The starting design is an antibody Fv modelled against a DUF1905 domain-containing protein from Microbacterium, possibly a single domain of that protein.

Target sequence: MADPRLEVYRRDQVYPVRMIIEFDGDVFRWDAREDSAWFFTAVPPELSEEIREIPRPYRGFGSVRVRAQIGGSEWSTSIFPGSSGSYVLPLKKKVRDAESLVEGGPVSVRLEVLDG

Starting heavy and light chains: VH: DVQLQESGPSLVKPSQTLSLTCSVTGDEEAKLGASWIRKFPGNRLEYMGYVFLDGDKKYNPSLKSRISITRDTSKNQYYLDLNSVTTEDTATYYCANEEYEYWGQGTLVTVSA VL: DIVLTQSPATLSVTPGNSVSLSCRASQSINNFLHWYQQKSHESPRLLIKAASTLESGIPSRFSGSGSGTDFTLSINSVETEDFGMYFCQQLNKFPPTFGGGTKLEIK

Predicted starting complex, target first:
Amino acid sequence: MADPRLEVYRRDQVYPVRMIIEFDGDVFRWDAREDSAWFFTAVPPELSEEIREIPRPYRGFGSVRVRAQIGGSEWSTSIFPGSSGSYVLPLKKKVRDAESLVEGGPVSVRLEVLDG
Amino acid sequence: DVQLQESGPSLVKPSQTLSLTCSVTGDEEAKLGASWIRKFPGNRLEYMGYVFLDGDKKYNPSLKSRISITRDTSKNQYYLDLNSVTTEDTATYYCANEEYEYWGQGTLVTVSA
Amino acid sequence: DIVLTQSPATLSVTPGNSVSLSCRASQSINNFLHWYQQKSHESPRLLIKAASTLESGIPSRFSGSGSGTDFTLSINSVETEDFGMYFCQQLNKFPPTFGGGTKLEIK
């Protein structure tokens, strides 16, 4: 895939915005029902608003493609607009195991917003 | 690995509510939500709407007063209710995942007296 | 809603020859266009994402090109299993809309 680090023509283009955010969050399980194994961390509200303000096409369930990094794990995935107004990052089992993430515990996240 | 399957009645009378279920098995990421799409006779496709697993949802404005999409995350099932149907709602109904990589086999629903 | 116009409505081709299918959008959709194949009594099958990205498992004889309003699906050396309907779908603006389809049939 092409690297979107492109020359910018100020007069006639919306500038591509390469956004990198870092934040600390908590690991939480989204589970109103006991058998769910969905774990997330939320992008802080202020950073979520900044991501939302970047003009971008609608995709899927309104998701935003990101390159995520937690500790030594780095992968491409999506963050999703939750009903609470903050984007959520799914934390898959492989990453949780590799980085010793536990429900209720802390997580430090770096996201590069890709949106291509 | 990932499978989606639609189920529900194949015949619905006009003015009734069409109710369908999408059941999802396989990879966890395929279970984050579902979209509903229908294909009319004559091969016209229409996106109906989606629900994300936390209840966030969005509907095609053409259907907004008649459509409801809900989910039961413990069962990995997503539900379509379409109220006040007419013969013009006769179509094959599909569910699909977020990126449209996986579709159910579709279920034909005929609306007829 | 963004309207997608596919042409031709029907395209007859002898196996072994190459074809191009057109999809035109009523306004710019950048590169947010998917291509699908649908055979009789089957579900749509995603071929191409984002105008040009070939989906895993799709034969390399399929390719996509274009951006903005004009998009093309190309099939090099059509095979007998390629006959069926082809749809484009835009994902630039909700609701995602589909083209009316092109039927690819044996000449």
């Amino acid at each position: 895939m092409a690297d979107p680090r492109l020359e910018v023509y100020r007069r006639d283009q919306v500038y591509p915005v390469r956004m990198i955010i870092e934040f600390d969050g908590d690991v939480f399980r989204w589970d109103a029902r006991e058998d769910s194994a969905w774990f997330f961390t939320a992008v802080p509200p202020e950073l979520s608003e900044e991501i939302r303000e970047i003009p971008r096409p609608y995709r899927g369930f309104g998701s935003v493609r990101v390159r995520a990094q937690i500790g030594g794990s780095e992968w491409s995935t999506s963050i999703f607009p939750g009903s609470s107004g903050s984007y959520v990052l799914p934390l898959k089992k492989k990453v949780r195991d590799a980085e010793s993430l536990v429900e209720g515990g802390p997580v430090s996240v770096r996201l590069e917003v890709l949106d291509g | 690995d990932v499978q989606l399957q639609e189920s529900g009645p194949s015949l619905v009378k006009p003015s009734q509510t069409l109710s369908l279920t999408c059941s999802v098995t396989g990879d966890e990421e395929a279970k984050l939500g579902a979209s509903w799409i229908r294909k009319f006779p004559g091969n016209r496709l229409e996106y109906m709407g989606y629900v994300f697993l936390d209840g966030d949802k969005k509907y095609n404005p053409s259907l907004k007063s008649r459509i409801s999409i809900t989910r039961d995350t413990s069962k990995n099932q997503y539900y379509l209710d379409l109220n006040s149907v007419t013969t013009e709602d006769t179509a094959t109904y599909y569910c699909a995942n977020e990126e449209y990589e996986y579709w159910g086999q579709g279920t034909l629903v005929t609306v007829s007296a | 809603d963004i309207v997608l116009t596919q042409s031709p409505a029907t395209l007859s081709v002898t196996p072994g020859n190459s074809v191009s299918l057109s999809c035109r959008a009523s306004q710019s959709i950048n590169n947010f266009l998917h291509w699908y194949q649908q055979k009789s009594h089957e579900s749509p099958r995603l071929l191409i994402k984002a105008a040009s990205t070939l989906e895993s498992g799709i034969p390399s004889r399929f390719s996509g090109s274009g951006s903005g309003t004009d998009f093309t699906l190309s099939i090099n050396s059509v095979e007998t299993e390629d006959f069926g309907m082809y749809f484009c779908q835009q994902l630039n603006k909700f609701p995602p809309t589909f083209g009316g389809g092109t039927k690819l049939e044996i000449k």

Numbering runs sequentially along each chain, not by an antibody scheme, and residues without a chain label are the target's. The heavy chain lies across an aromatic patch that includes W30, W38 and F80. Both chains meet the neighboring loop, which carries P57, Y58 and F61. All structures and effects on binding here are computed, not measured. Each variant is compared with the parent sequence, the best design so far.

## Heavy-chain F52Y + light-chain T53S

Heavy-chain F52 rests against F80 and V88, while light-chain T53 has no lasting target contact. What happens when the first gains a hydroxyl and the second loses a methyl?

The pair is predicted to be very damaging, and no reliable complex emerges. A hydroxyl may be unwelcome among nonpolar neighbors, though the two mutations cannot be judged separately.

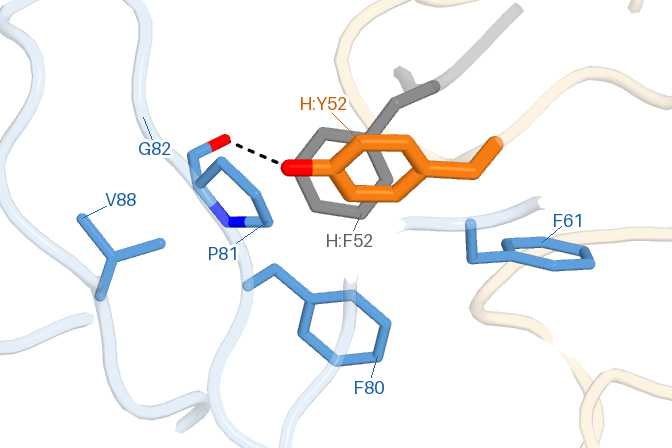
Heavy-chain F52Y with F61, F80 and V88, showing the old side chain in gray, the new one in orange and the target's residues in blue. Throughout, dashed lines are the polar contacts of just the one model drawn; a bond that most other predictions lack is treated as absent in the text.

## Heavy-chain S35G

Heavy-chain S35 only grazes F61. Does its side chain matter?

Removing it is predicted to weaken binding greatly, leaving the pose uncertain. So faint a contact does not explain this; serine may help support the binding site from within.

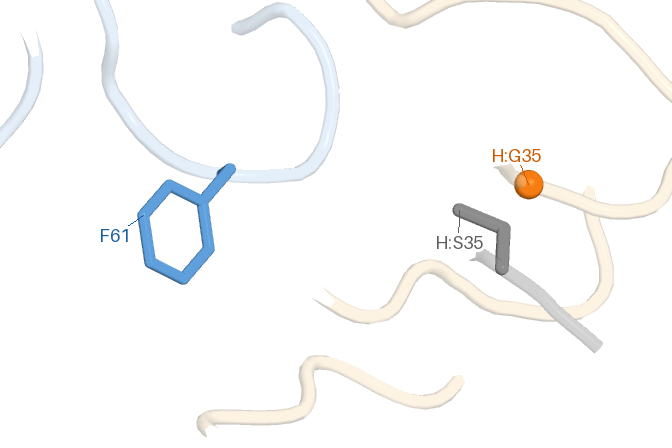
Heavy-chain S35G with F61.

## Heavy-chain L53I

Heavy-chain L53, in CDR-H2, lies against W30, W38 and F40. How does its isomer fare?

Isoleucine is predicted to be helpful and joins the parent sequence. It keeps only W38, while heavy-chain L32 gains contact with P90. Branching nearer the backbone may let the neighboring loops settle better on the aromatic patch.

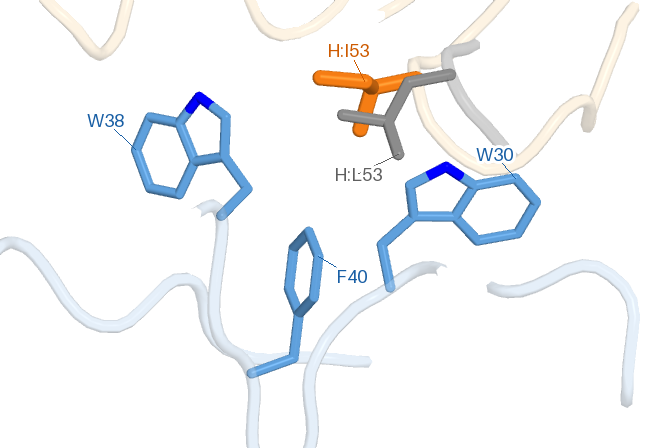
Heavy-chain L53I with W30, W38 and F40.

## Heavy-chain A34Y + I53V

Heavy-chain A34 brushes F61, and heavy-chain I53 leans on W38. What comes of enlarging one and trimming the other?

The predicted effect is strongly negative, with no dependable pose. Tyrosine may crowd the space near F61, but the shorter valine could also contribute.

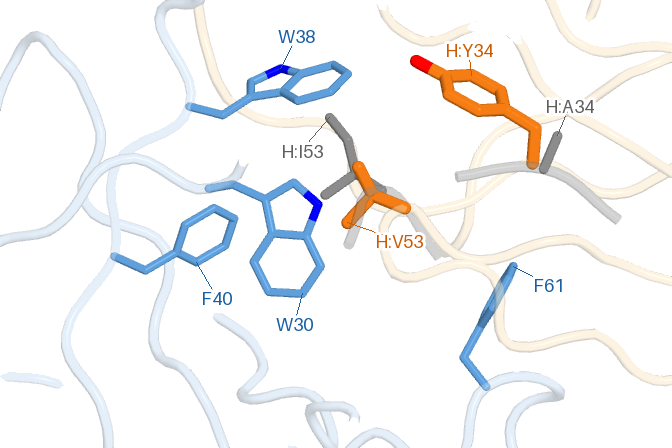
Heavy-chain A34Y + I53V with W30, W38, F40 and F61.

## Light-chain L91I

Light-chain L91, in CDR-L3, forms a backbone-to-backbone hydrogen bond with Y58. Does the side chain's shape count here?

The mutation is predicted to strengthen binding and is kept. Isoleucine only skims P57 and Y58 in this model, but heavy-chain K58 now lies against Y58. The benefit may be indirect, through how the target loop sits between the chains.

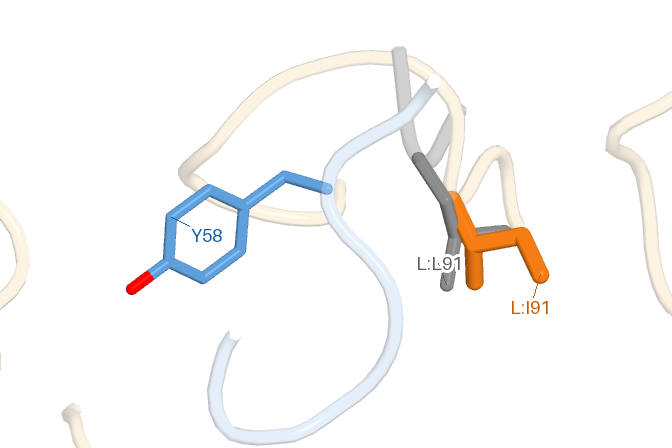
Light-chain L91I with Y58.

## Light-chain N92S

Light-chain N92 also bonds to Y58 backbone to backbone. What does a smaller polar residue do?

Serine is predicted to be harmless but no better, so the parent sequence stays. The hydrogen bond survives, as suits a contact that does not use the side chain.

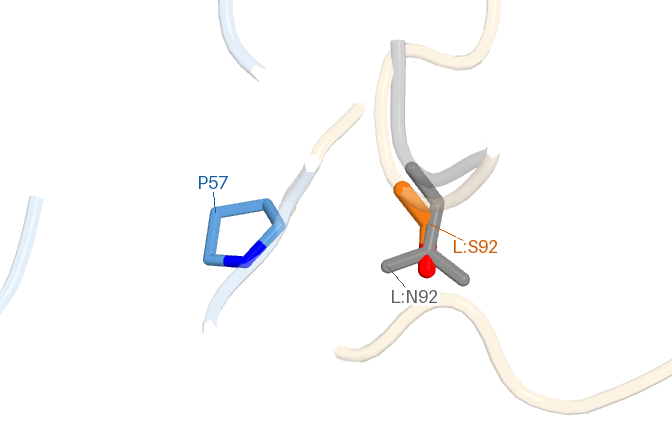
Light-chain N92S with P57.

## Light-chain F32L

Light-chain F32, in CDR-L1, touches P57 and the terminal G116. Can leucine stand in for the ring?

The swap is expected to hurt. Leucine reaches P57 but not G116, and heavy-chain E28 loses contact with K92. A flat aromatic face probably suits the proline better.

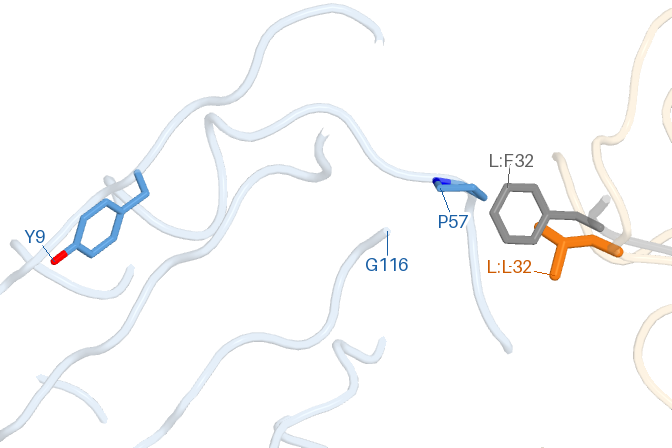
Light-chain F32L with Y9, P57 and G116.

## Light-chain F32G

The parent sequence still has light-chain F32 against P57 and G116. What if the side chain goes altogether?

Glycine is predicted to be harmful. It holds no lasting contact, and heavy-chain Y50 and K58 no longer rest on Y58, suggesting that the ring helps position the target loop.

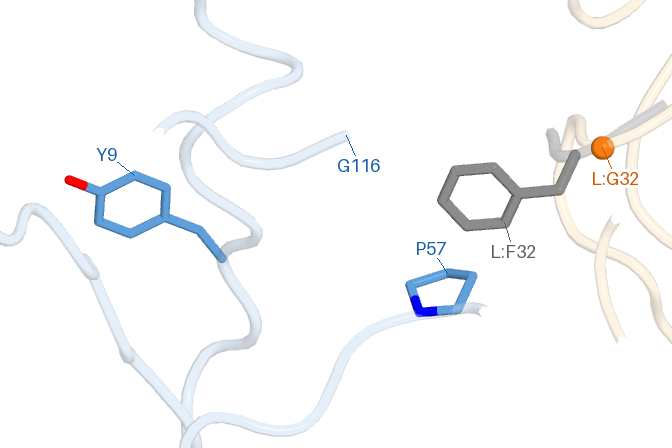
Light-chain F32G with Y9, P57 and G116.

## Heavy-chain L32H

Heavy-chain L32, in CDR-H1, now nestles among W38, F40, F80 and P90. How does histidine suit this spot?

It is predicted to weaken binding. Histidine keeps W38 and P90 but loses both phenylalanines, probably because a flat, polar ring fits this greasy hollow less well.

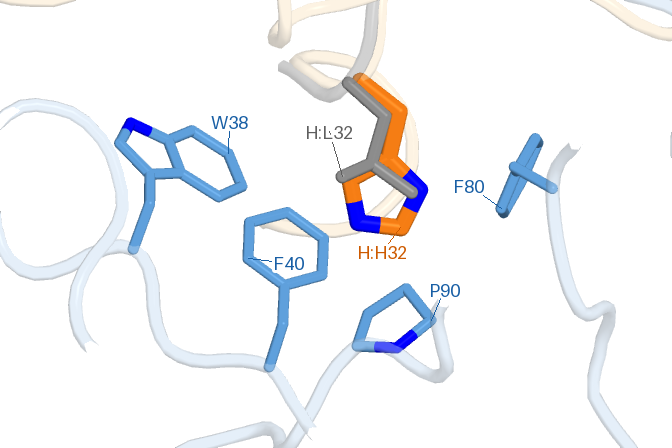
Heavy-chain L32H with W38, F40, F80 and P90.

## Heavy-chain D56S + E98N

Heavy-chain D56 lightly touches P81 and S83. Heavy-chain E98, in CDR-H3, contacts G60, F61 and F80, and hydrogen-bonds to S63 and the F61 backbone. What follows when both acids become neutral?

The pair is predicted to be advantageous and is carried forward. Serine remains peripheral, while asparagine gives up G60 but preserves the other contacts, hydrogen bonds included. Heavy-chain T73 switches its hydrogen bond from D31 to E34, and light-chain I91 settles on P57. A neutral amide may be easier to bury beside aromatic rings, although either mutation could supply the gain.

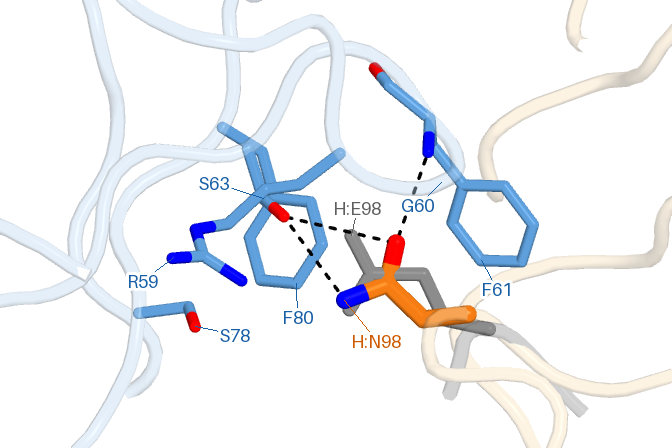
Heavy-chain E98N with G60, F61, S63 and F80.

## Heavy-chain S35D

Heavy-chain S35 sits at the fringe of F61. How does a larger, charged residue do there?

Aspartate is predicted to be highly damaging. It presses on F61, while heavy-chain L32 loses P90 and heavy-chain Y50 loses its hydrogen bond to Y58. Taken with glycine, this suggests a site suited to a small, neutral polar side chain.

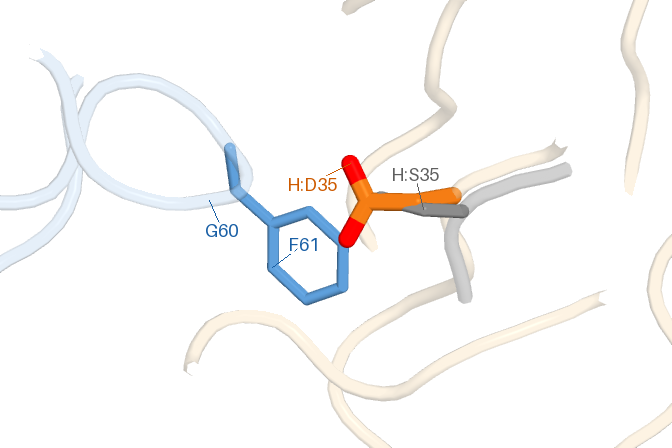
Heavy-chain S35D with G60 and F61.

## Heavy-chain A30S

Heavy-chain A30 has no persistent target contact. Does adding a hydroxyl change anything?

The mutation is predicted to be tolerated, without benefit, and is not kept. Serine also stays clear of the target, which probably explains the indifference.

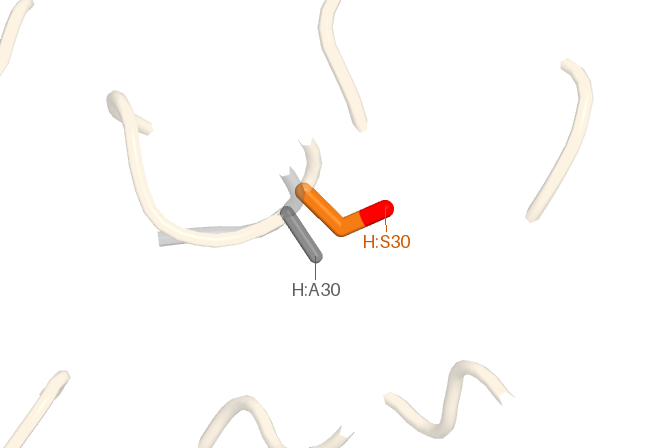
Heavy-chain A30S, with no target residue near enough to draw.

## Heavy-chain A34V + N98D

Heavy-chain A34 grazes F61. Heavy-chain N98 lies against F61 and F80 and bonds to S63 and the F61 backbone. What do extra bulk and a negative charge bring?

Together they are expected to hurt. Valine still only brushes F61. Aspartate keeps the aromatic contacts but trades both hydrogen bonds for a backbone bond with G60. It may be too short to bond as glutamate did, and it lacks asparagine's donor group, though valine may share the blame.

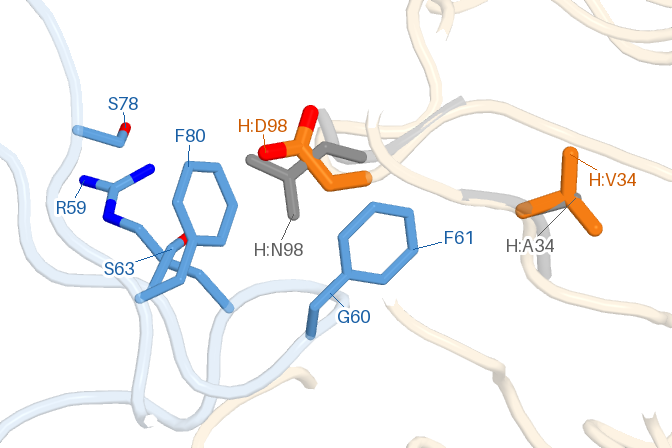
Heavy-chain A34V + N98D with G60, F61, S63 and F80.

## Light-chain I91L

Light-chain I91 now rests on P57 and bonds to Y58 through the backbone. What does restoring leucine do in this setting?

The predicted effect is large and negative. The backbone bond remains, but the side chain shifts from P57 to Y58, and heavy-chain Y50 no longer lies against Y58. Both directions of this swap suggest that isoleucine seats the loop better.

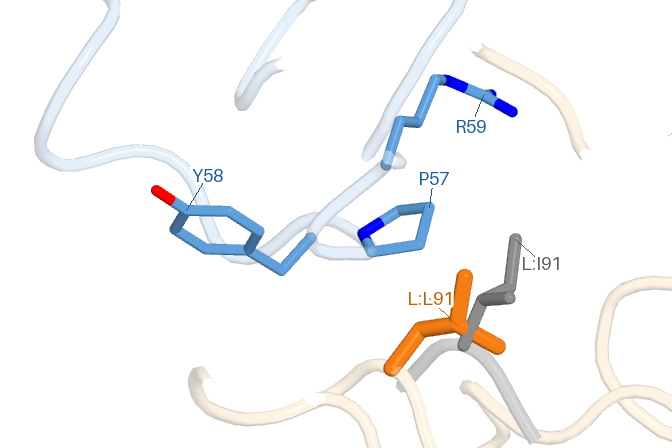
Light-chain I91L with P57, Y58 and R59.

## Heavy-chain G33A

Heavy-chain G33 makes glancing contact with F61. What difference does a methyl group make?

Alanine is predicted to weaken binding sharply. It meets F61, but heavy-chain Y50 loses its hold on Y58, and heavy-chain N98 loses its bond to the F61 backbone. The methyl probably takes up room that F61 needs and displaces the loop.

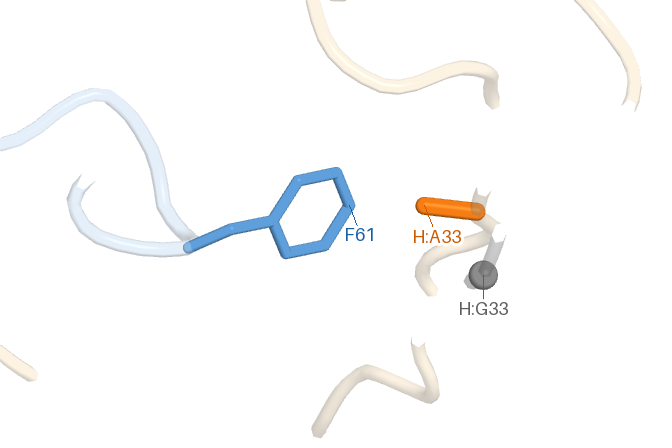
Heavy-chain G33A with F61.

## Heavy-chain E28N + light-chain K93R

Heavy-chain E28 touches W38 and K92 and hydrogen-bonds to the target's K93 backbone. Light-chain K93 just reaches Y58. How do an amide and an arginine compare?

The combination is predicted to be harmful. Asparagine retains only W38, and arginine stays marginal. Lost reach and charge beside the target's lysines are a plausible cause, but neither mutation is tested alone.

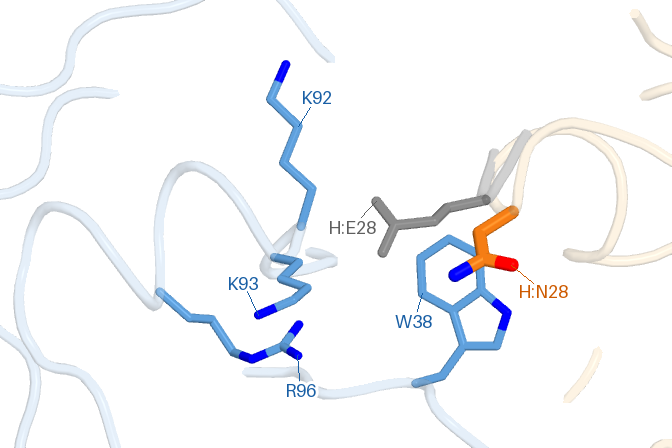
Heavy-chain E28N with W38, K92, K93 and R96.

## Heavy-chain L32I + light-chain F32I

Heavy-chain L32 contacts W38, F40, F80 and P90, and light-chain F32 covers P57. What happens with isoleucine at both?

The variant is expected to hurt a great deal. Heavy-chain I32 exchanges F40 for F61, light-chain I32 still touches P57, and heavy-chain E28 and T73 lose hydrogen bonds. The missing ring probably contributes, as in the other light-chain F32 variants, and altered branching in the heavy chain may add to it.

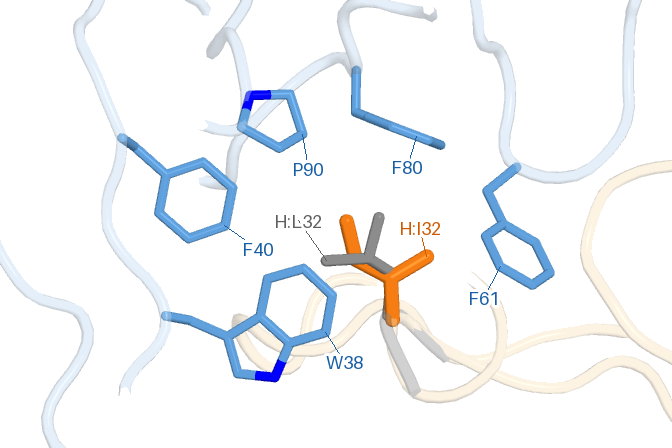
Heavy-chain L32I with W38, F40, F61, F80 and P90.

## Heavy-chain Y50R

Heavy-chain Y50 lies against Y58 and F61, hydrogen-bonding to Y58 and the F61 backbone. Can arginine do the same job?

It is predicted to be severely damaging, and the model finds no convincing pose. A flexible, charged chain probably cannot replace a rigid ring that both packs and positions a hydroxyl.

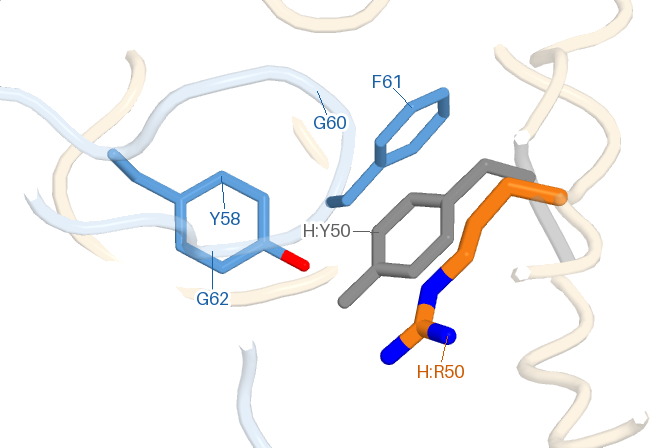
Heavy-chain Y50R with Y58, G60, F61 and G62.

## What this target favors

The best design carries heavy-chain L53I + D56S + E98N and light-chain L91I. Its interface is modelled with confidence, and it is predicted to bind far better than the starting design.

Final sequences: VH: DVQLQESGPSLVKPSQTLSLTCSVTGDEEAKLGASWIRKFPGNRLEYMGYVFIDGSKKYNPSLKSRISITRDTSKNQYYLDLNSVTTEDTATYYCANNEYEYWGQGTLVTVSA VL: DIVLTQSPATLSVTPGNSVSLSCRASQSINNFLHWYQQKSHESPRLLIKAASTLESGIPSRFSGSGSGTDFTLSINSVETEDFGMYFCQQINKFPPTFGGGTKLEIK

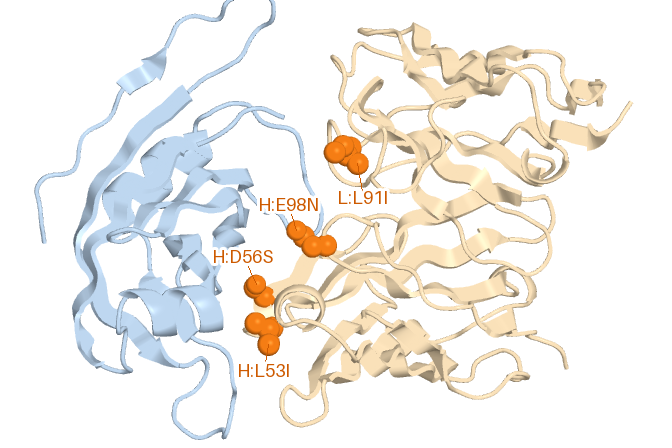
The whole final complex, with the target in pale blue, the binder in pale orange and the side chains that differ from the start as orange spheres.

On the aromatic patch, the predictions favor closely fitting hydrophobic side chains: heavy-chain L32 among W38, F40, F80 and P90, heavy-chain I53 on W38 and, with less direct evidence, heavy-chain F52 against F61, F80 and V88.

Along the loop from P57 to S63, they favor aromatic rings at heavy-chain 50 and light-chain 32, and isoleucine at light-chain 91. A neutral amide at heavy-chain 98 and a long acid at heavy-chain 28, near the target's lysines, also appear suitable, though both were changed only in paired mutations. Heavy-chain 30 and light-chain 92 accept serine with little predicted effect.

Near F61, the predictions favor leaving heavy-chain G33 and S35, and probably A34, as they are. They argue against added bulk or charge there, against histidine in the hydrophobic hollow, and against giving up the rings that meet P57 and Y58. Even a new contact can be unfavorable when it disturbs the hydrogen bonds that hold the target loop.